Student: What is the starting design, and how does it sit on its target?

Tutor: It is a minibinder against an ArsR/SmtB family transcription factor from Bacillaceae. The structures and outcomes here are computed predictions, not measurements, and real binding may differ.

Student: The target sequence is: MNTNSVLSNTLKTLQDPIRIKIIEILHSEFERREFISTKEEAINGFCPMDIAKILNEENYGVSNTKLSYHLKELRENQFIHLAKDGKRHFYVLKREGFDVLSNWMKQIYSG

The binder starts as: DEDEEEEEEAERLFKSEGFDSEEDIRRGMKFYKRMKSNPLMKGFSVRQIVLIIVIVFKILLRQ

Tutor: The binder's second helix rests against target Trp104, Met105, Ile108 and Tyr109. The following loop covers target Leu7, Leu11 and Gln15. The third helix lays hydrophobic side chains along target Leu14, Ile20, Ile23, Phe98 and Leu101, with polar contacts at either end.

Student: What's the binding outcome of Q48E/K58G?

Tutor: A large predicted reduction. In the third helix, Gln48 hydrogen-bonds to target Gln15 and Lys58 forms a salt bridge with target Glu24. Glutamate lacks the amide's hydrogen-bond donor and glycine has no side chain, so both links disappear. Either loss could be responsible.

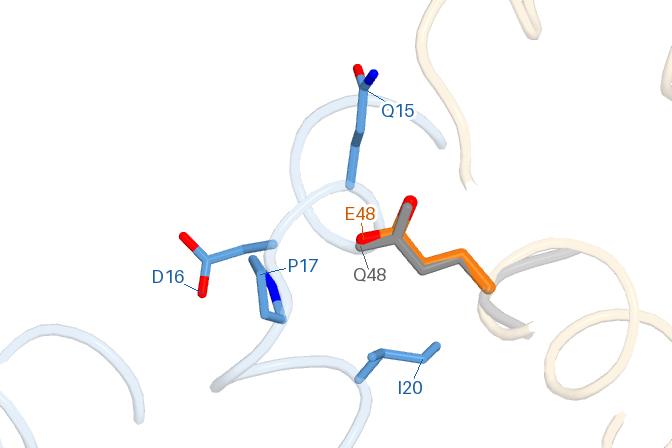
Q48E near target Gln15, Asp16, Pro17 and Ile20, with the old binder laid onto the new pose (old side chain gray, new orange, target blue). Each close-up shows one of several predicted models, with close polar atoms joined by dashes; the text goes by what most predictions agree on, which may be fewer bonds.

Student: Claim: G43T/Q48L and the incumbent, our best design so far, bind about equally. True?

Tutor: False; the candidate is predicted to bind far worse, with no reliable pose. Leucine cannot make Gln48's side-chain hydrogen bonds, and threonine may strain the loop at Gly43.

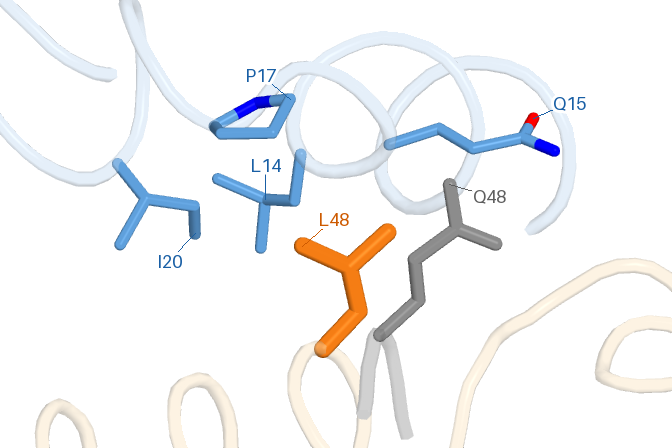
Q48L near target Leu14, Gln15, Pro17 and Ile20.

Student: What would you expect from F44Q/I52L?

Tutor: Expect much weaker binding; the placement becomes uncertain. The binder's Phe44 lies against target Leu11 and Gln15, and Ile52 against target Leu14 and Leu101. Losing the ring or reshaping Ile52 could loosen that hydrophobic patch.

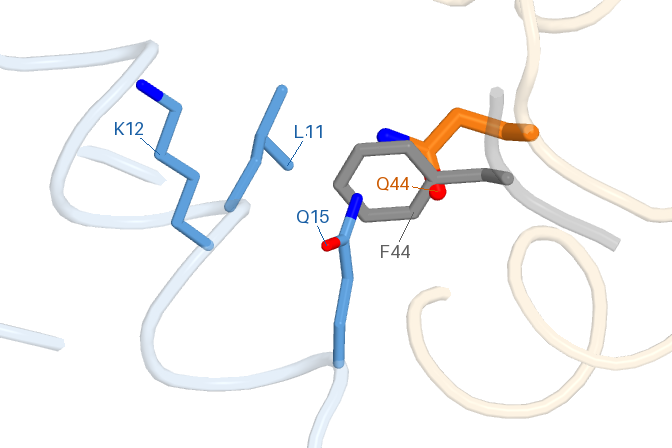
F44Q near target Leu11, Lys12 and Gln15.

Student: Is R34W/F44Q a stronger binder?

Tutor: No, it is predicted to be far weaker, again without a trustworthy pose. Tryptophan replaces the second helix's Arg34, which hydrogen-bonds to target Ile108's backbone. F44Q recurs, casting suspicion on it without isolating it.

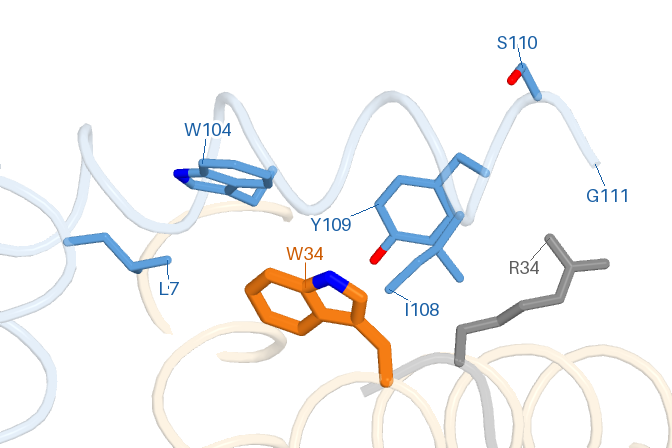
R34W near target Trp104, Ile108 and Tyr109.

Student: True or false: with L51E/L60V, the binder no longer matches the incumbent.

Tutor: False; it is predicted to bind better, and becomes the incumbent. Position 51 only grazes target Ile20 either way. Leu60 makes little contact, whereas Val60 settles against target Arg95 and Phe98. The shorter side chain may seat the third helix better, though the mutations share the credit.

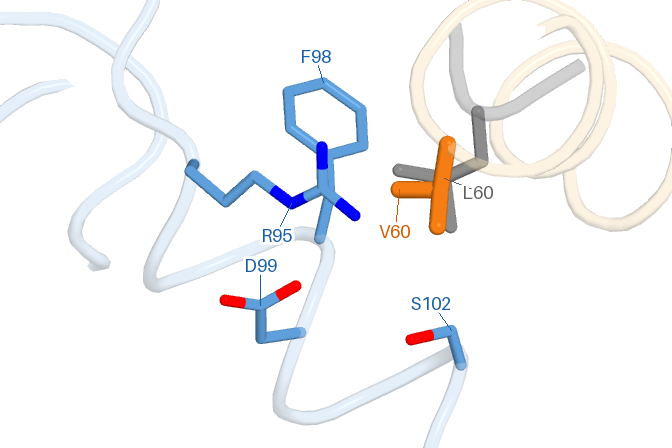
L60V near target Arg95, Phe98, Asp99 and Ser102.

Student: What does N38G/I53W do to binding?

Tutor: It brings a predicted reduction. Glycine gives up Asn38's contact with target Trp104. Trp53 keeps Ile53's contact with target Met105 and reaches Tyr109, but the binder's Met35 and Met41 lose contacts, perhaps displaced by its bulk.

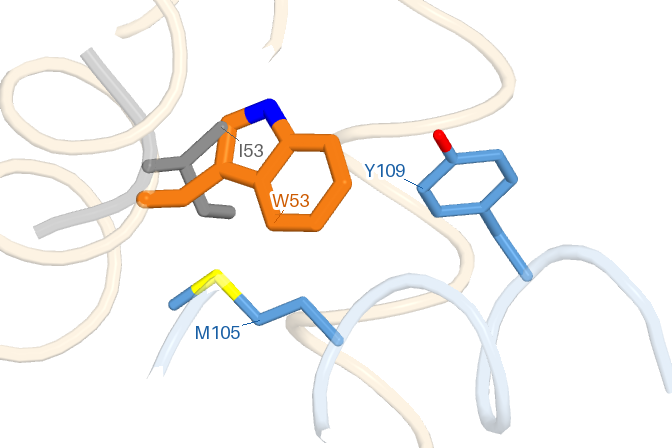
I53W near target Met105 and Tyr109.

Student: Claim: K30W/I59Y binds about as well as the incumbent.

Tutor: False; it is expected to bind worse. Both rings add contacts, Trp30 with target Ile108 and Tyr59 with target Ile23. However, the binder's Arg34 loses its hydrogen bond to target Ile108, and Met35 leaves target Met105 and Ile108, which may outweigh the gains.

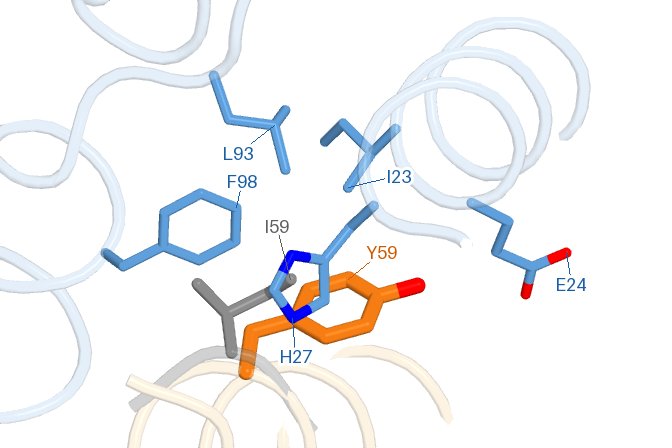
I59Y near target Ile23, His27 and Phe98.

Student: What should I expect from F31A/I52Y?

Tutor: Much weaker binding, probably, and no dependable pose emerges. Alanine removes the ring covering target Met105 and Tyr109, while tyrosine may be too large for Ile52's place against target Leu11 and Leu14.

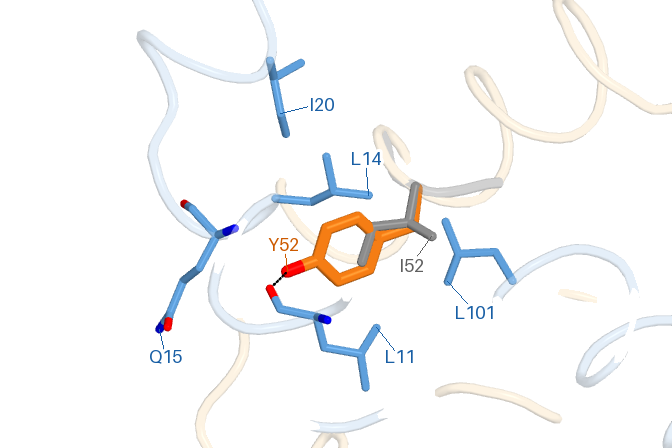
I52Y near target Leu11, Leu14 and Leu101.

Student: Does F44Y/I53R bind more strongly?

Tutor: No, far more weakly in the prediction. Tyr44 keeps the ring on target Leu11 and adds hydrogen bonds to the backbone of target Leu11 and Lys12. Arg53, however, abandons target Met105 for Tyr109, and the binder's Met35 also leaves Met105. A charge may suit that hydrophobic area poorly.

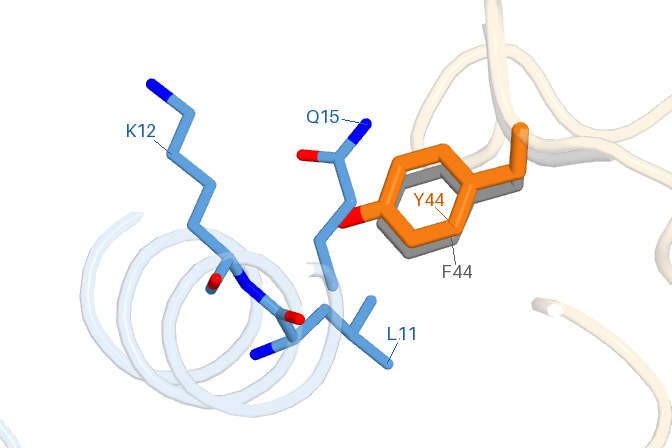
F44Y near target Leu11, Lys12 and Gln15.

Student: True or false: R27Y/I55V falls short of the incumbent.

Tutor: False; predicted binding is about the same, so the incumbent stays. Tyr27 lies against target Tyr109, which Arg27 only brushes, without evident benefit. Val55, still branched and hydrophobic, keeps Ile55's contacts with target Ile20, Ile23 and Phe98.

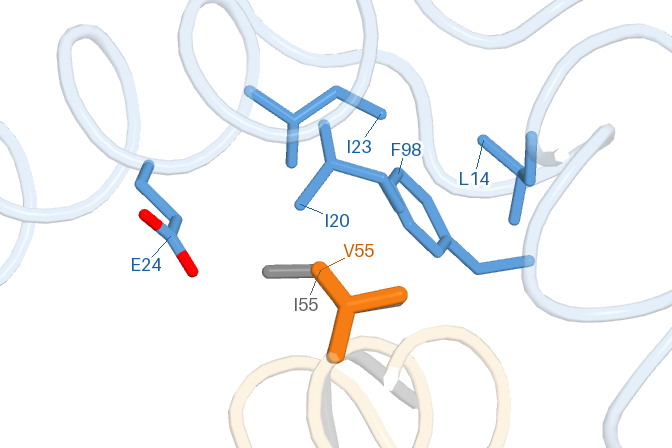
I55V near target Ile20, Ile23 and Phe98.

Student: What's the outcome of F44I/Q48S?

Tutor: A large drop in predicted binding. Ile44 no longer reaches target Leu11 or Lys12, and Ser48 seems too short to hydrogen-bond with target Gln15. Both retreat from the same patch.

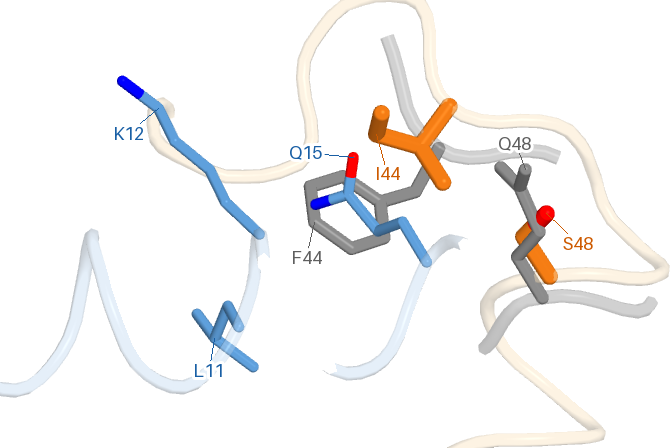
F44I/Q48S near target Leu11, Lys12 and Gln15.

Student: Claim: F31Y/R34K and the incumbent bind about equally.

Tutor: True, as modelled. Tyr31 covers target Met105 and Tyr109 as phenylalanine does. Lys34 still leans on target Ile108 but loses arginine's hydrogen bonds to the target backbone, so those appear dispensable here.

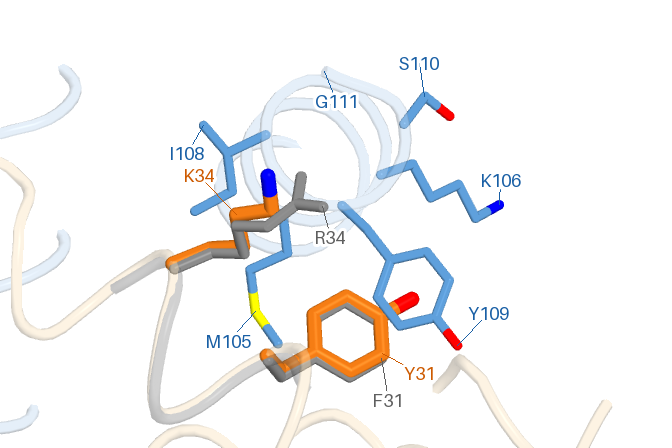
F31Y/R34K near target Met105, Ile108 and Tyr109.

Student: What would you expect with M35I/I55T?

Tutor: Weaker binding, likely. Ile35 lacks methionine's reach and loses target Met105. Thr55 keeps target Ile20 but loses Ile23 and Phe98. Similarly sized valine keeps them all, so threonine's polarity may be the trouble there.

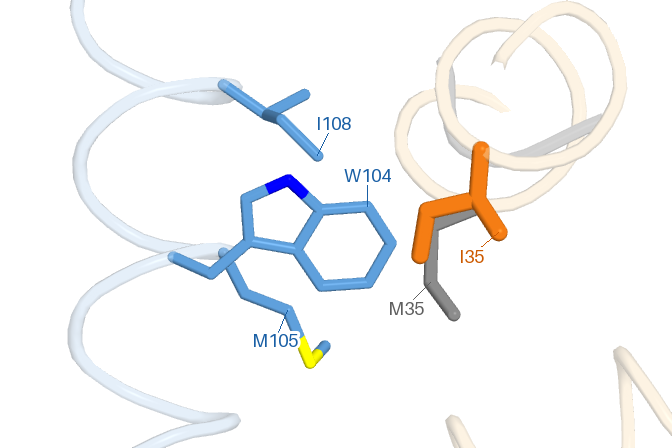
M35I near target Trp104, Met105 and Ile108.

Student: Is F31M/V60L stronger?

Tutor: No, it is predicted to bind about as well. Met31 keeps target Met105 and Tyr109 and adds Ile108, while Leu60 loses target Arg95 and Phe98. Either the changes offset each other or Val60 matters less than its contacts suggest.

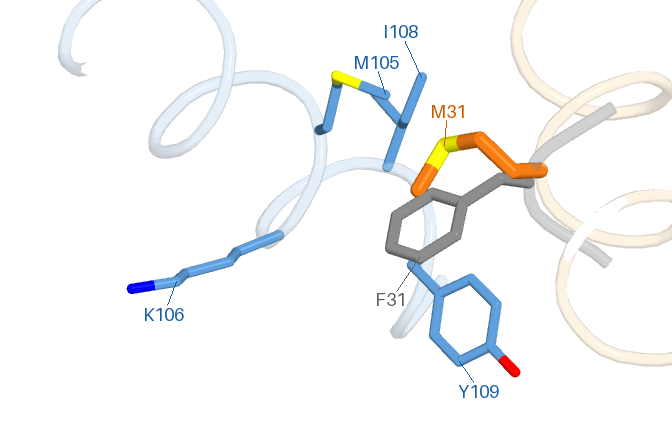
F31M near target Met105, Ile108 and Tyr109.

Student: True or false: M35V/I59F binds less well than the incumbent.

Tutor: True, far less well by prediction. Val35 retains only target Trp104, losing Met105 and Ile108. Phe59 keeps target His27 and Phe98 and adds Leu93. As with Ile35, shortening this side chain plausibly uncovers hydrophobic surface, though the ring may also contribute.

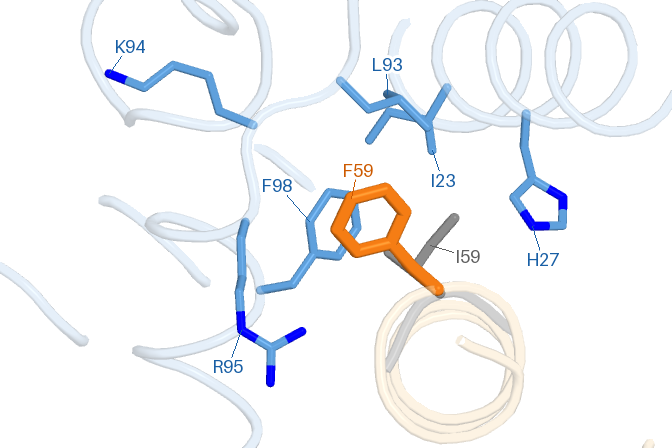
I59F near target His27, Leu93 and Phe98.

Student: What's the binding outcome of F31L/F44Y?

Tutor: A predicted improvement, making this the incumbent. Leu31 keeps target Met105 and trades Tyr109 for Ile108, while the binder's Arg27 and Lys30 engage Tyr109. Tyr44 keeps target Leu11 and Gln15 and hydrogen-bonds to Lys12's backbone. Neither mutation is isolated, but the result points to Arg53 as the problem in F44Y/I53R.

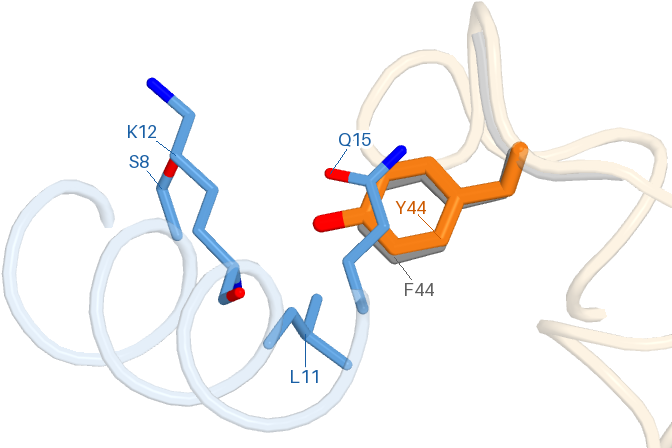
F44Y near target Ser8, Leu11, Lys12 and Gln15.

Student: Claim: M41F/Y44W binds about as well as the incumbent.

Tutor: False; predicted binding is worse. In the loop, Phe41 keeps target Leu11 and adds Trp104. Trp44 still covers target Leu11 and Gln15 but loses the hydrogen bond to Lys12. That loss, or crowding between the larger side chains, could explain it.

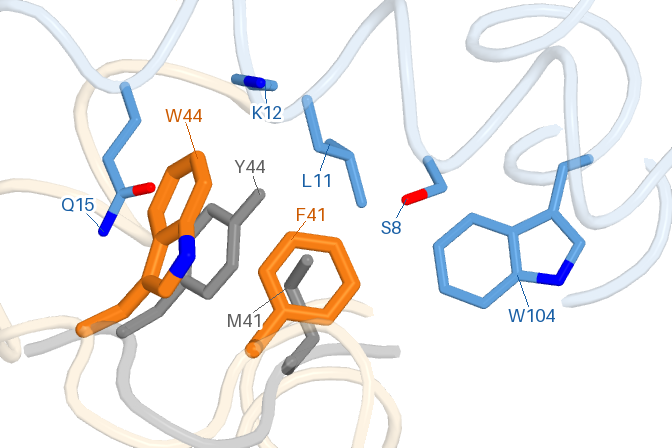
M41F/Y44W near target Leu11, Lys12, Gln15 and Trp104.

Student: What would you expect from E17K/L61M?

Tutor: Expect roughly unchanged binding. E17K removes a like-charge pairing between the binder's first helix and target Glu24, but lysine finds no lasting partner. Leu61 only skims target Ser102 and Lys106, and Met61 makes no stable contact. Both positions look peripheral.

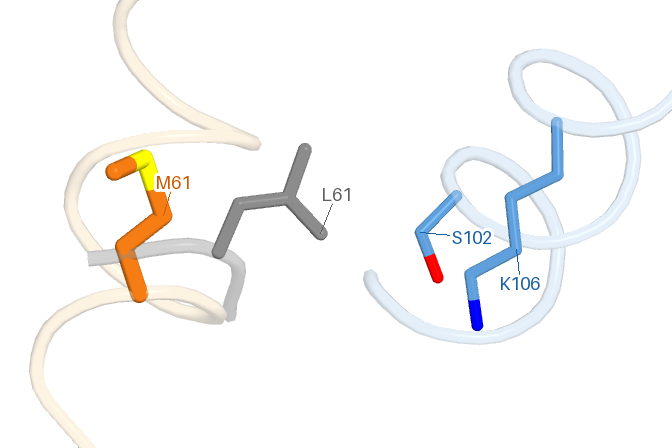
L61M near target Ser102 and Lys106.

Student: Is E51L/L61M a stronger binder?

Tutor: No, its predicted binding is about the same. Leu51 grazes target Ile20 as glutamate does, and Met61 again finds no partner. Glu51 therefore seems unimportant, and since undoing L60V alongside F31M also changes little, the source of the L51E/L60V gain remains unsettled.

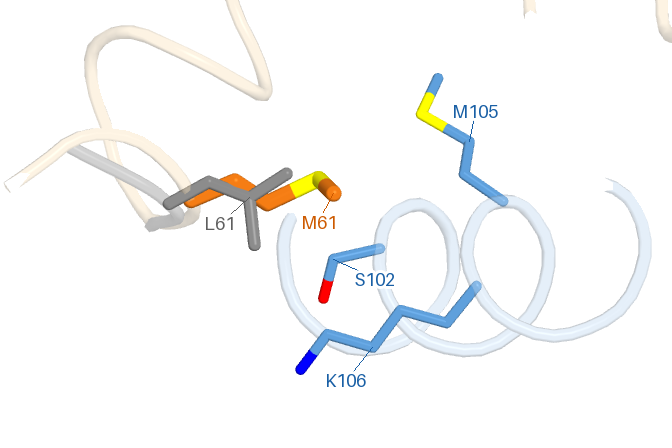
L61M near target Ser102, Met105 and Lys106.

Student: Which design is best overall?

Tutor: The one carrying F31L/F44Y/L51E/L60V, which has a confidently modelled interface and is predicted to bind better than the start.

Its sequence is: DEDEEEEEEAERLFKSEGFDSEEDIRRGMKLYKRMKSNPLMKGYSVRQIVEIIVIVFKIVLRQ

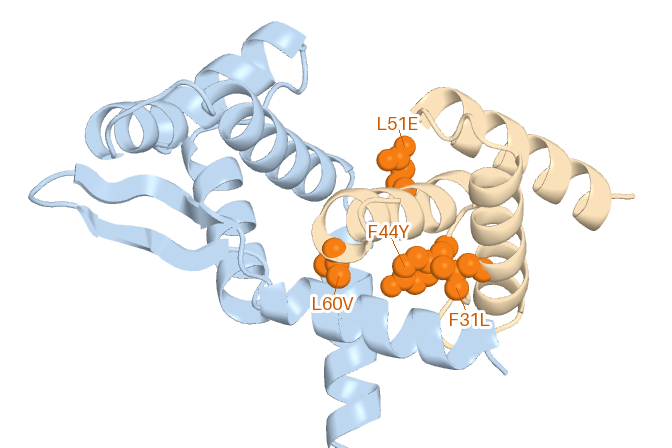
The final complex, with the target pale blue, the binder pale orange and the changed side chains as orange spheres.

Student: So what does this target want from a binder?

Tutor: With the caveat that mutations come in pairs, the predictions favor a fitted hydrophobic surface with a few polar anchors. Around target Leu11, Lys12 and Gln15, they favor an aromatic at binder position 44, preferably tyrosine, with Gln48 and Ile52. Against target Trp104, Met105 and Ile108, they favor long, flexible Met35 and a sizeable hydrophobic residue at 31, such as leucine.

Along target Ile20, Ile23 and Phe98, they favor isoleucine or valine at binder position 55, with Ile59 and perhaps Val60, while Lys58 pairs with target Glu24. Binder positions 17, 27, 51 and 61 appear tolerant.

The predictions discourage replacing Gln48, removing the ring at 44, shortening Met35, putting charge at 53 or polarity at 55, and adding large rings at 52, 53 or 59, even where these make new contacts.